Mutating a minibinder against a Bartonella DUF4926 protein

The surface this binder covered was a stretch of strands and an adjoining loop on a DUF4926 domain-containing protein from an unclassified Bartonella. It offered exposed aromatic and proline side chains, with glutamates alongside. Every structure and outcome below came from computational prediction, and nothing was measured.

Target sequence, possibly one domain of the protein: MKYKLFDIVVVLEDLETENLQKGERGTIIEIFSNPCIAYEVEFIDDRGVTFKQIPLLPTQISPWSSD

Starting binder, 94 residues: GNNPDDFTVFSVDVNGSKTVKVPSDDGDTEHEVTVEVVEDDGDVVVTITVDDSEESVTVAPGEERFVDIEDLRVYVERSDNLPNRIIAQVPPRN

The predicted pose of the binder on its target:
Amino acid sequence: MKYKLFDIVVVLEDLETENLQKGERGTIIEIFSNPCIAYEVEFIDDRGVTFKQIPLLPTQISPWSSD
Amino acid sequence: GNNPDDFTVFSVDVNGSKTVKVPSDDGDTEHEVTVEVVEDDGDVVVTITVDDSEESVTVAPGEERFVDIEDLRVYVERSDNLPNRIIAQVPPRN
């Protein structure tokens, strides 16, 4: 399992059908595993309001780095 | 073996529906997969339509089910934490 609940991740590619752009930062809020691992990711606007919440595959996201 | 990158994953709100296209293994065709979710007294009834075929399955909170329809297997999952949403996963045909 690559990510954990409440990890912050970044979208790796534009997801046109979801109107979501590469580089959007989201938070993992649920993990699904049947049959394969998928992560429910919540995306919040500047005011703290959820504007999208969708499942993403491990290959569609990367860790957000704050170094 | 199955590559997770080839899976189609999407969600459907309870009392909603969504249609997605799922590529076939031969690369020349796509299936249209429609998932409709209707609340039924604490459970949900998930109706899956692929081309001209239709199958239904009842999913309780926290339950994982699947149906075989046409050449596809459609997995549906309902989390205790996200009870108003069905997560669907469709592996590629082999």

Each step mutated the baseline, meaning the best design up to that point. Target residues are labelled as such, and all others belong to the binder.

Step 1. N2V changed a loop residue near the N-terminus that had no steady contact with the target. The variant ranked better and became the baseline. V2 only grazed target C36, but V9 gained packing on target L56, and R65 and V76 made backbone hydrogen bonds to target N34. Any benefit was probably indirect, through a shift in how the binder sat.

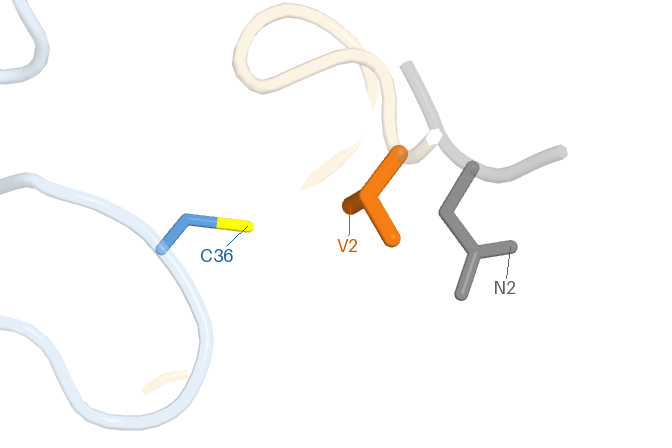
N2V beside target C36, with the old side chain gray, the new one orange and target residues blue. Each close-up shows one of several predicted models, with close polar atoms joined by dashes; the text counts only contacts that most of the models share.

Step 2. R85N and Q89V altered the same strand. R85 had formed a salt bridge with target E40 and a hydrogen bond to the target Q53 backbone, while Q89 had packed on target P35 and C36 and bonded to the backbone of target N34 and C36. The pair ranked far worse, with no reliable placement of the binder. Asparagine lacks arginine's charge and reach, and valine's side chain cannot hydrogen-bond, so either loss could have mattered.

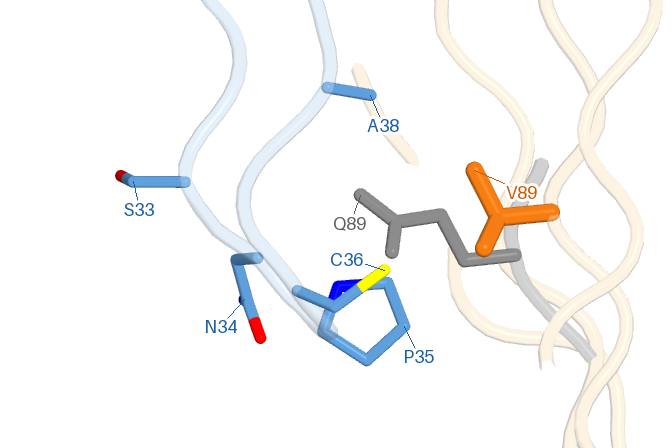
Q89V with target N34, P35, C36 and A38.

Step 3. S79D replaced a loop serine that had touched and hydrogen-bonded to target E30. It came out ahead in the prediction and was kept. D79 packed on target E30 and F32, and L82 also reached target F32, although the new backbone bonds from step 1 disappeared. Better packing may have outweighed the repulsion expected between two neighboring acids.

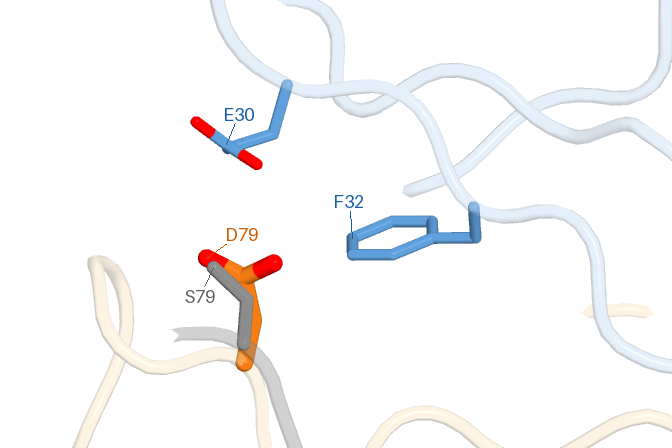
S79D with target E30 and F32.

Step 4. F7L, E64D, Y75I and Q89R changed four residues around the target's loop. F7 and Q89 had packed on target P35 and C36, Y75 on target P35, and E64 on target N34. Q89 had also bonded to the target C36 backbone. The calculation strongly disfavored the set and could not settle on a binding arrangement. Removing two rings while adding a charge plausibly disrupted this patch, but no single mutation could be blamed.

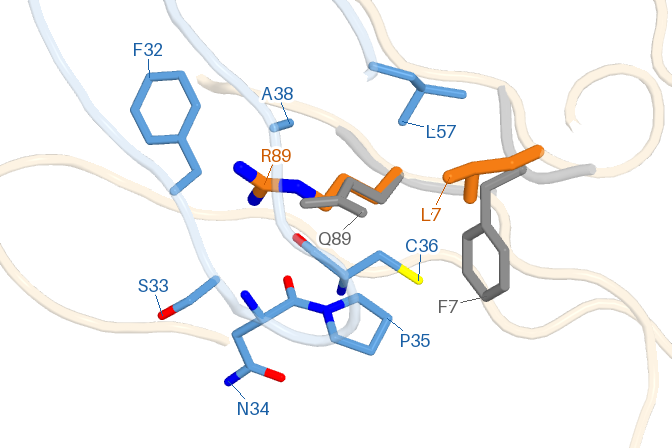
Q89R and F7L laid onto the earlier design's pose, near target P35, C36 and L57.

Step 5. Y75W enlarged a strand residue that had rested on target P35. The modelled interaction got weaker. W75 touched both target N34 and P35, and F7 reached target L57, but P4, D5 and E77 lost their packing on target C36, T59 and F32, respectively. In these surroundings, the larger ring seemed to cost more than it added.

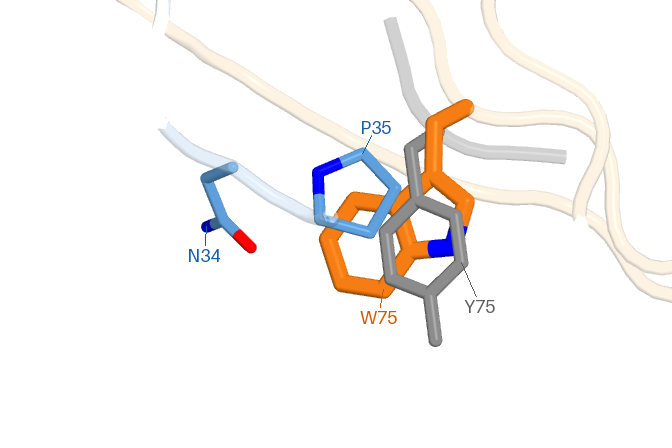
Y75W with target N34 and P35.

Step 6. K18R and R85K swapped basic residues on two strands. K18 had only brushed target E18, whereas R85 had paired with target E40 and bonded to the target Q53 backbone. This variant ranked higher and was carried forward. R18 formed a salt bridge with target E18, K85 preserved both of arginine's interactions, and F7 gained packing on target L57. The extra charge pair was a plausible benefit, though this step did not separate the mutations.

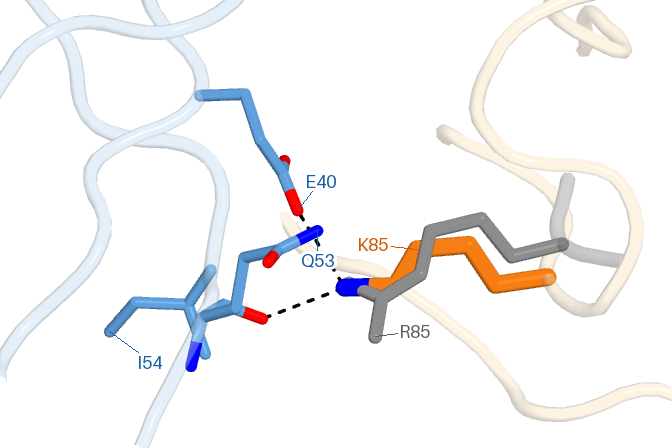
R85K with target E40, Q53 and I54.

Step 7. Q89A trimmed the glutamine that had packed on target P35 and bonded to the backbone of target N34 and C36. The design came out behind. A89 still touched target P35, but the hydrogen bonds were gone, and F7, V9 and E64 each lost some packing. A methyl group was probably too small to support this part of the interface.

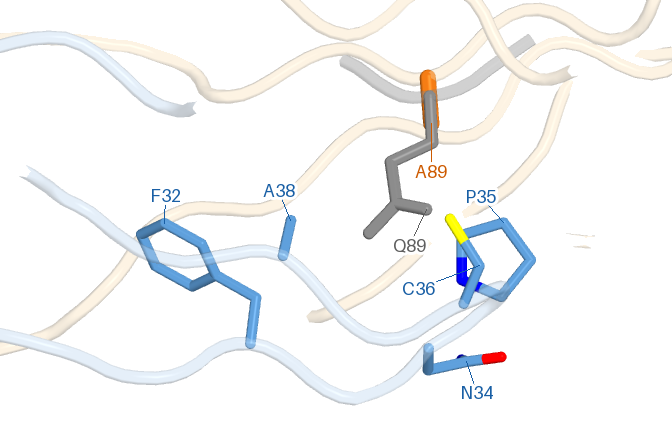
Q89A with target F32, N34, P35, C36 and A38.

Step 8. D79K and D80K reversed two loop charges. D79 had lain against target E30 and F32, while D80 had no lasting contact. The result ranked much lower. K79 kept the packing and bonded to the target I31 backbone, but made no salt bridge with target E30, and K80 remained unengaged. Elsewhere, E77 left target F32 and Q89 lost its bond to target N34. Opposite charges looked attractive on paper, but the lysines may have disturbed the loop's shape.

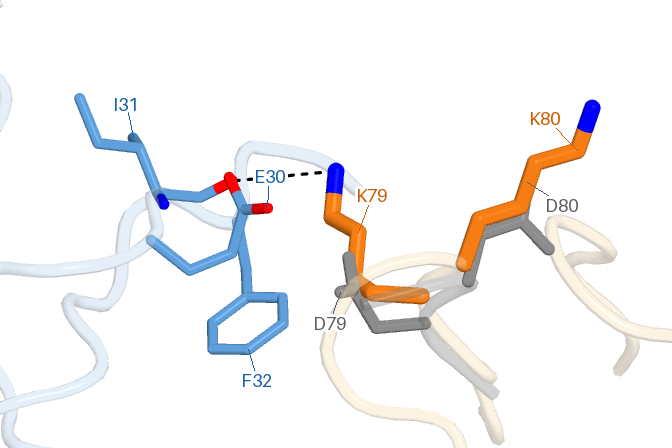
D79K and D80K near target E30, I31 and F32.

Step 9. I86V removed a methyl group from a strand residue with no steady target contact. The calculation favored it, making it the new baseline. V86 did not engage the target either, and F7 lost its packing on target L57. The contacts did not explain the gain.

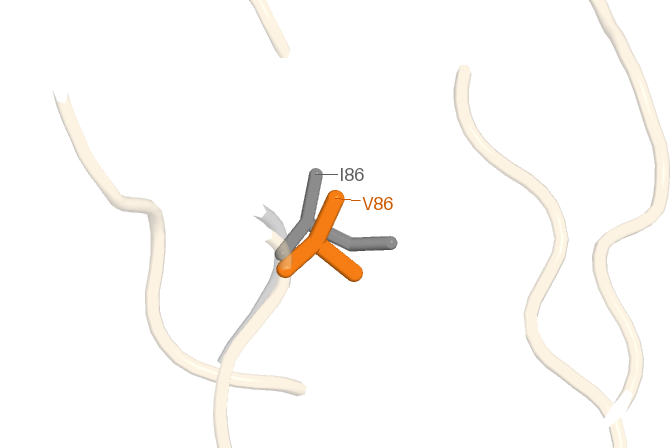
I86V, with no target residue close enough to be drawn.

Step 10. E77D shortened a strand glutamate that had packed on target F32. The modelled interaction became much weaker. D77 hardly reached that ring, and Q89 lost both its packing and its backbone hydrogen bond at target C36. Drawing the charge closer to the binder's backbone may have unsettled the neighboring contacts.

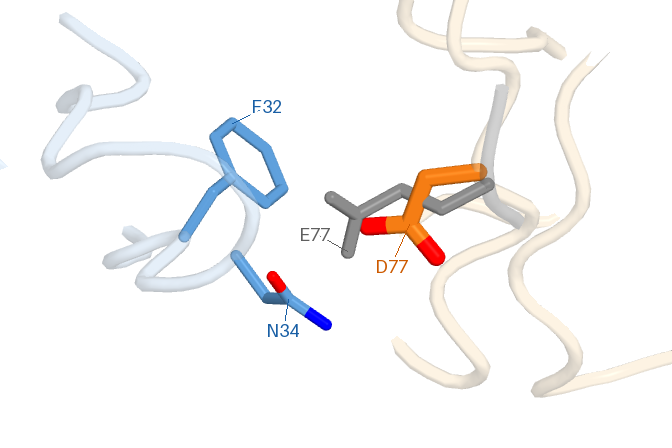
E77D with target F32 and N34.

Step 11. Y75W was tried on the updated baseline, where Y75 still packed on target P35. It ranked worse. W75 again covered target N34 and P35, and D5, F7 and R18 picked up contacts, but E77 lost target F32 and Q89 lost packing on target C36. As in step 5, the bulkier ring appeared to displace its neighbors.

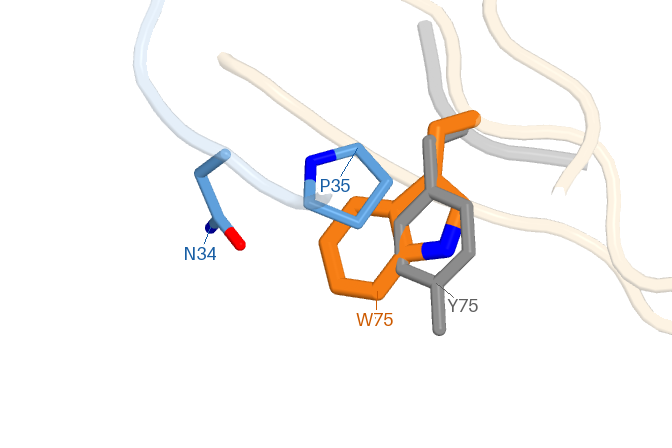
Y75W next to target N34 and P35.

Step 12. E64Q, Y75W, Q89F and P91A, all in strands, came together. E64 had touched target N34, and Y75 target P35. Q89 had packed on target P35 and C36 and bonded to the latter's backbone, while P91 had no steady contact. The combination came out ahead, and all four were kept. Q64 hydrogen-bonded to the side chain and backbone of target N34, W75 stayed on target P35, and F89 spread across target F32, P35, C36 and A38. A91 remained out of contact, and P4, D5 and E77 lost packing. The broad nonpolar contact of F89 and the amide bonds of Q64 may have compensated for the tryptophan's earlier cost, but neither was isolated.

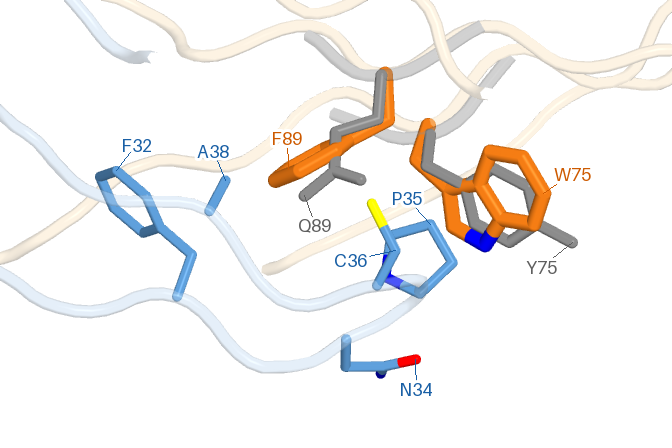
Q89F and Y75W with target F32, N34, P35, C36 and A38.

Step 13. N81K replaced a loop asparagine that had hydrogen-bonded to target E30. The ranking stayed about the same, so N81 was retained. K81 made a salt bridge with the same glutamate. Exposed charge pairs compete with water, which may be why this one offered no clear advantage.

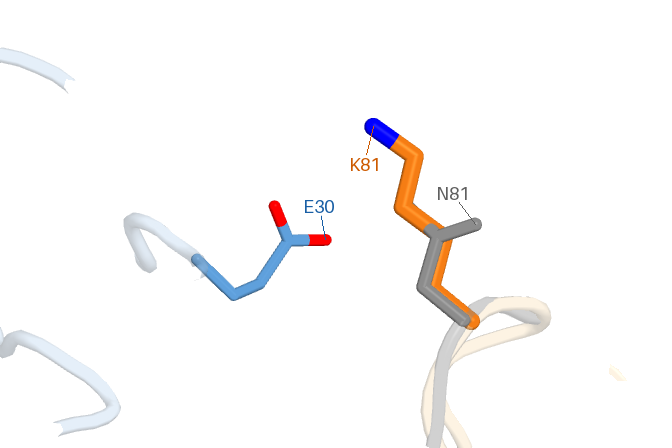
N81K with target E30.

Step 14. V9T, Q64M, E77D and F89E changed four strand positions. V9 had packed on target P55, L56 and L57, Q64 had bonded to target N34, E77 had skimmed target F32 and N34, and F89 had covered target F32, P35, C36 and A38. The variant ranked far lower, and its position on the target was uncertain. Likely liabilities included polar groups at two nonpolar contacts, the missing amide, and the aspartate already disfavored in step 10.

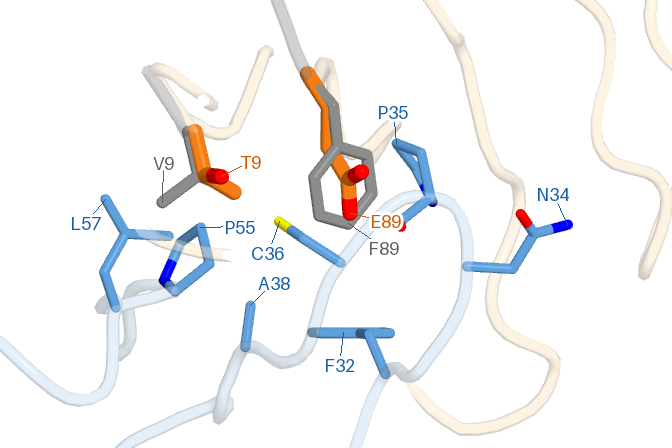
F89E and V9T laid onto the earlier design's pose, near target F32, P35, C36, P55 and L57.

Step 15. Q64F and D79G replaced the amide bonded to target N34 and the aspartate packed on target E30 and F32. The pair fell far behind in the prediction. F64 touched target N34 without hydrogen bonding, and G79 scarcely met its former partners. S11 and E77 gained contacts, but V9 came off target L56 and L57, and L82 off target F32. Lost hydrogen bonds and a more flexible loop could both have contributed.

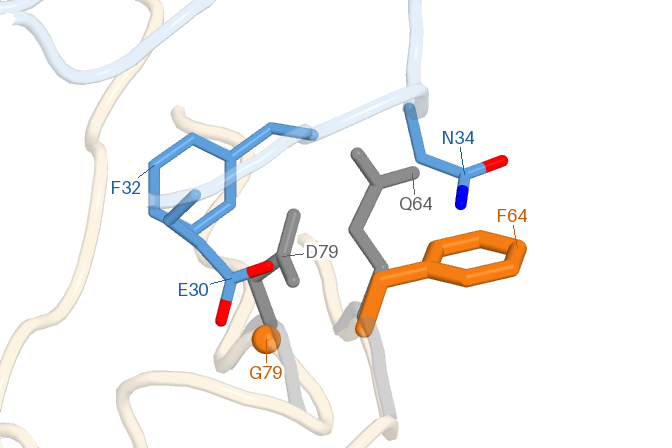
D79G and Q64F near target E30, F32 and N34, with the old binder laid onto the new pose.

Step 16. F7L, F10V, D79E and I87L were combined. F7 had packed on target P35 and C36, D79 on target E30 and F32, and I87 on target F32 and P55. F10, in the first strand, had only grazed target E18 and P55. The calculation heavily disfavored the variant. L7 shifted to target C36 and L57, V10 barely met target P55, and L87 kept isoleucine's partners. E79 stopped packing on target E30 but kept its charge nearby, and F89 lost target C36. These modest changes did not readily explain so large a drop.

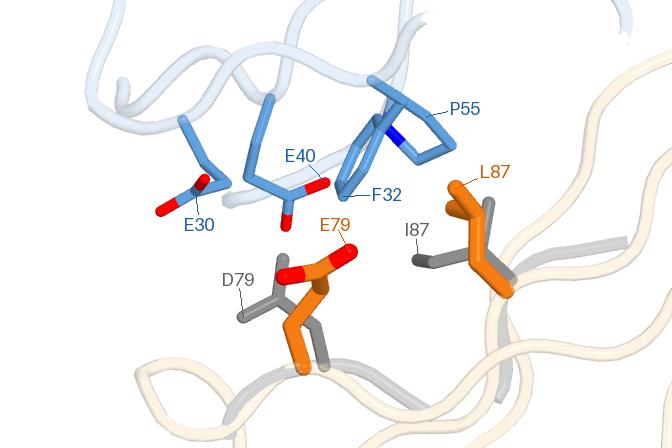
I87L and D79E with target E30, F32, E40 and P55.

Step 17. F10H, R18Y, Q64I and L82K came next. F10 had brushed target E18 and P55, R18 had paired with target E18, Q64 had bonded to target N34, and loop residue L82 had packed on target E30, F32 and E40. The modelled interaction got far weaker. H10 hydrogen-bonded to target E18 and K82 formed a salt bridge with target E30, but Y18 lost contact and I64 could only pack on target N34. D79 and N81 also lost their contacts. The new polar pairs apparently could not replace what the four mutations removed.

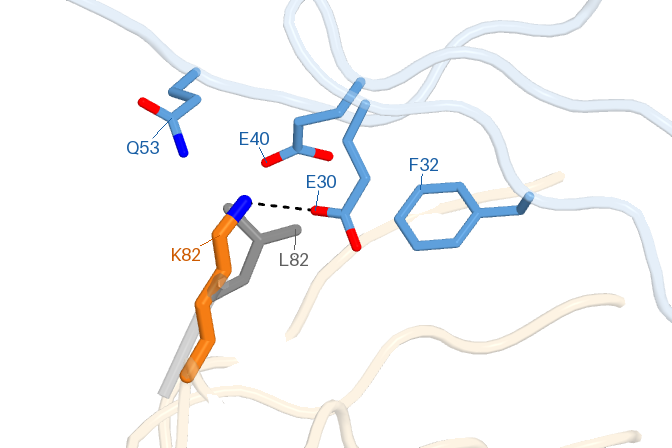
L82K with target E30, F32, E40 and Q53.

Step 18. F7L was paired with K85R. F7 had packed on target P35 and C36, and K85 had engaged target E40 and the target Q53 backbone. The design ranked lower. Both replacements kept those interactions, and R85 added packing on target Q53. V2 and P4 moved onto the target's loop, while F89 lost target C36 and A38. That loss was a possible cause, though this step alone could not assign it to either mutation.

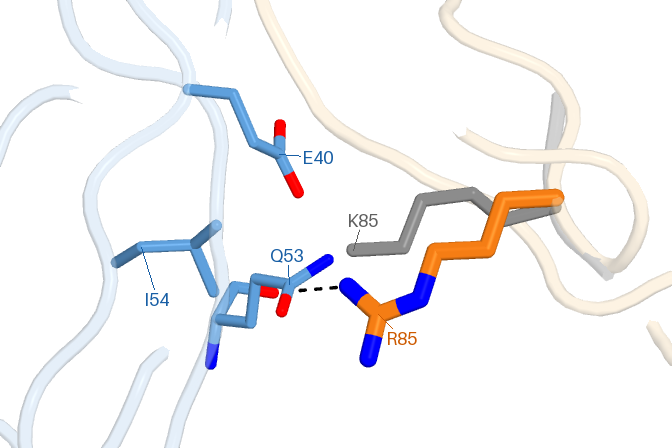
K85R with target E40, Q53 and I54.

Step 19. F7L alone replaced the loop phenylalanine on target P35 and C36. It ranked about level, and the baseline stood. L7 kept both contacts and added target L57, while V2, P4 and F89 shifted as in step 18. Since those shifts carried no evident net cost here, the earlier drop pointed to K85R, at least alongside L7.

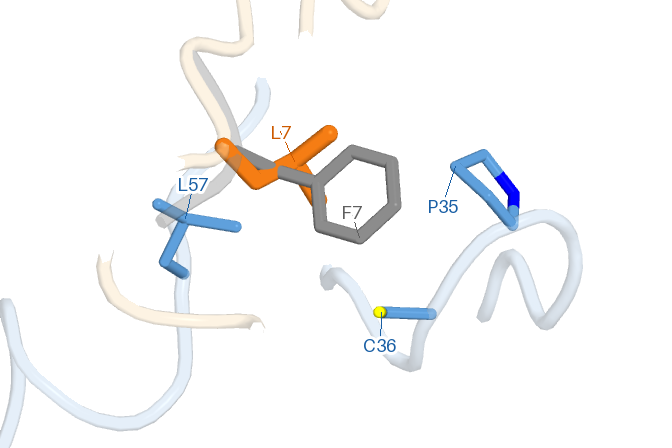
F7L with target P35, C36 and L57.

The best design overall was the one from step 12, carrying N2V, K18R, E64Q, Y75W, S79D, R85K, I86V, Q89F and P91A. It ranked far better than the start, and its interface was predicted with confidence.

Final binder: GVNPDDFTVFSVDVNGSRTVKVPSDDGDTEHEVTVEVVEDDGDVVVTITVDDSEESVTVAPGEQRFVDIEDLRVWVERDDNLPNKVIAFVAPRN

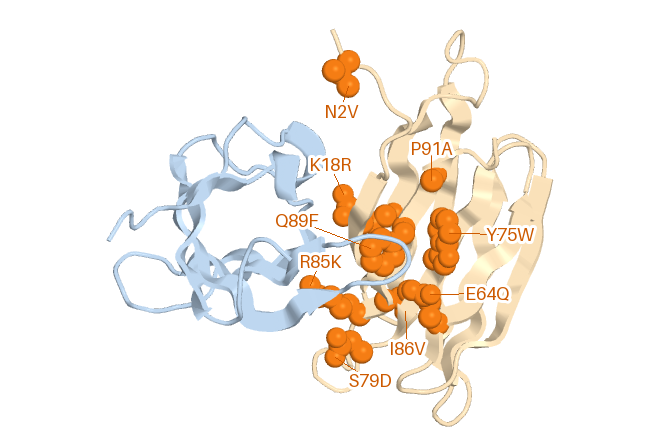
The whole final complex, with the target pale blue, the binder pale orange and side chains that differ from the start as orange spheres.

For this target, the predictions favored a nonpolar center with polar partners around it. F7, W75 and F89 gathered on target P35, with F89 also reaching target F32, C36 and A38. I87 bridged target F32 and P55, V9 covered target P55 through L57, and L82 lay on target E30, F32 and E40. Position 7 tolerated leucine, whereas tryptophan at 75 came out ahead only together with the other mutations of step 12.

At the edges, the favored design had an amide at 64 for target N34, arginine at 18 for target E18, and lysine at 85 for target E40 and the target Q53 backbone. Position 81 accepted asparagine or lysine beside target E30. At 79, aspartate ranked above serine despite that same acid nearby.

The clearest things to avoid, by these predictions, were shortening E77 to aspartate and cutting position 89 down to alanine. Charges at 89, nonpolar residues at 64 and the lysine pair at 79 and 80 also fared badly, although each was seen only in variants with multiple mutations.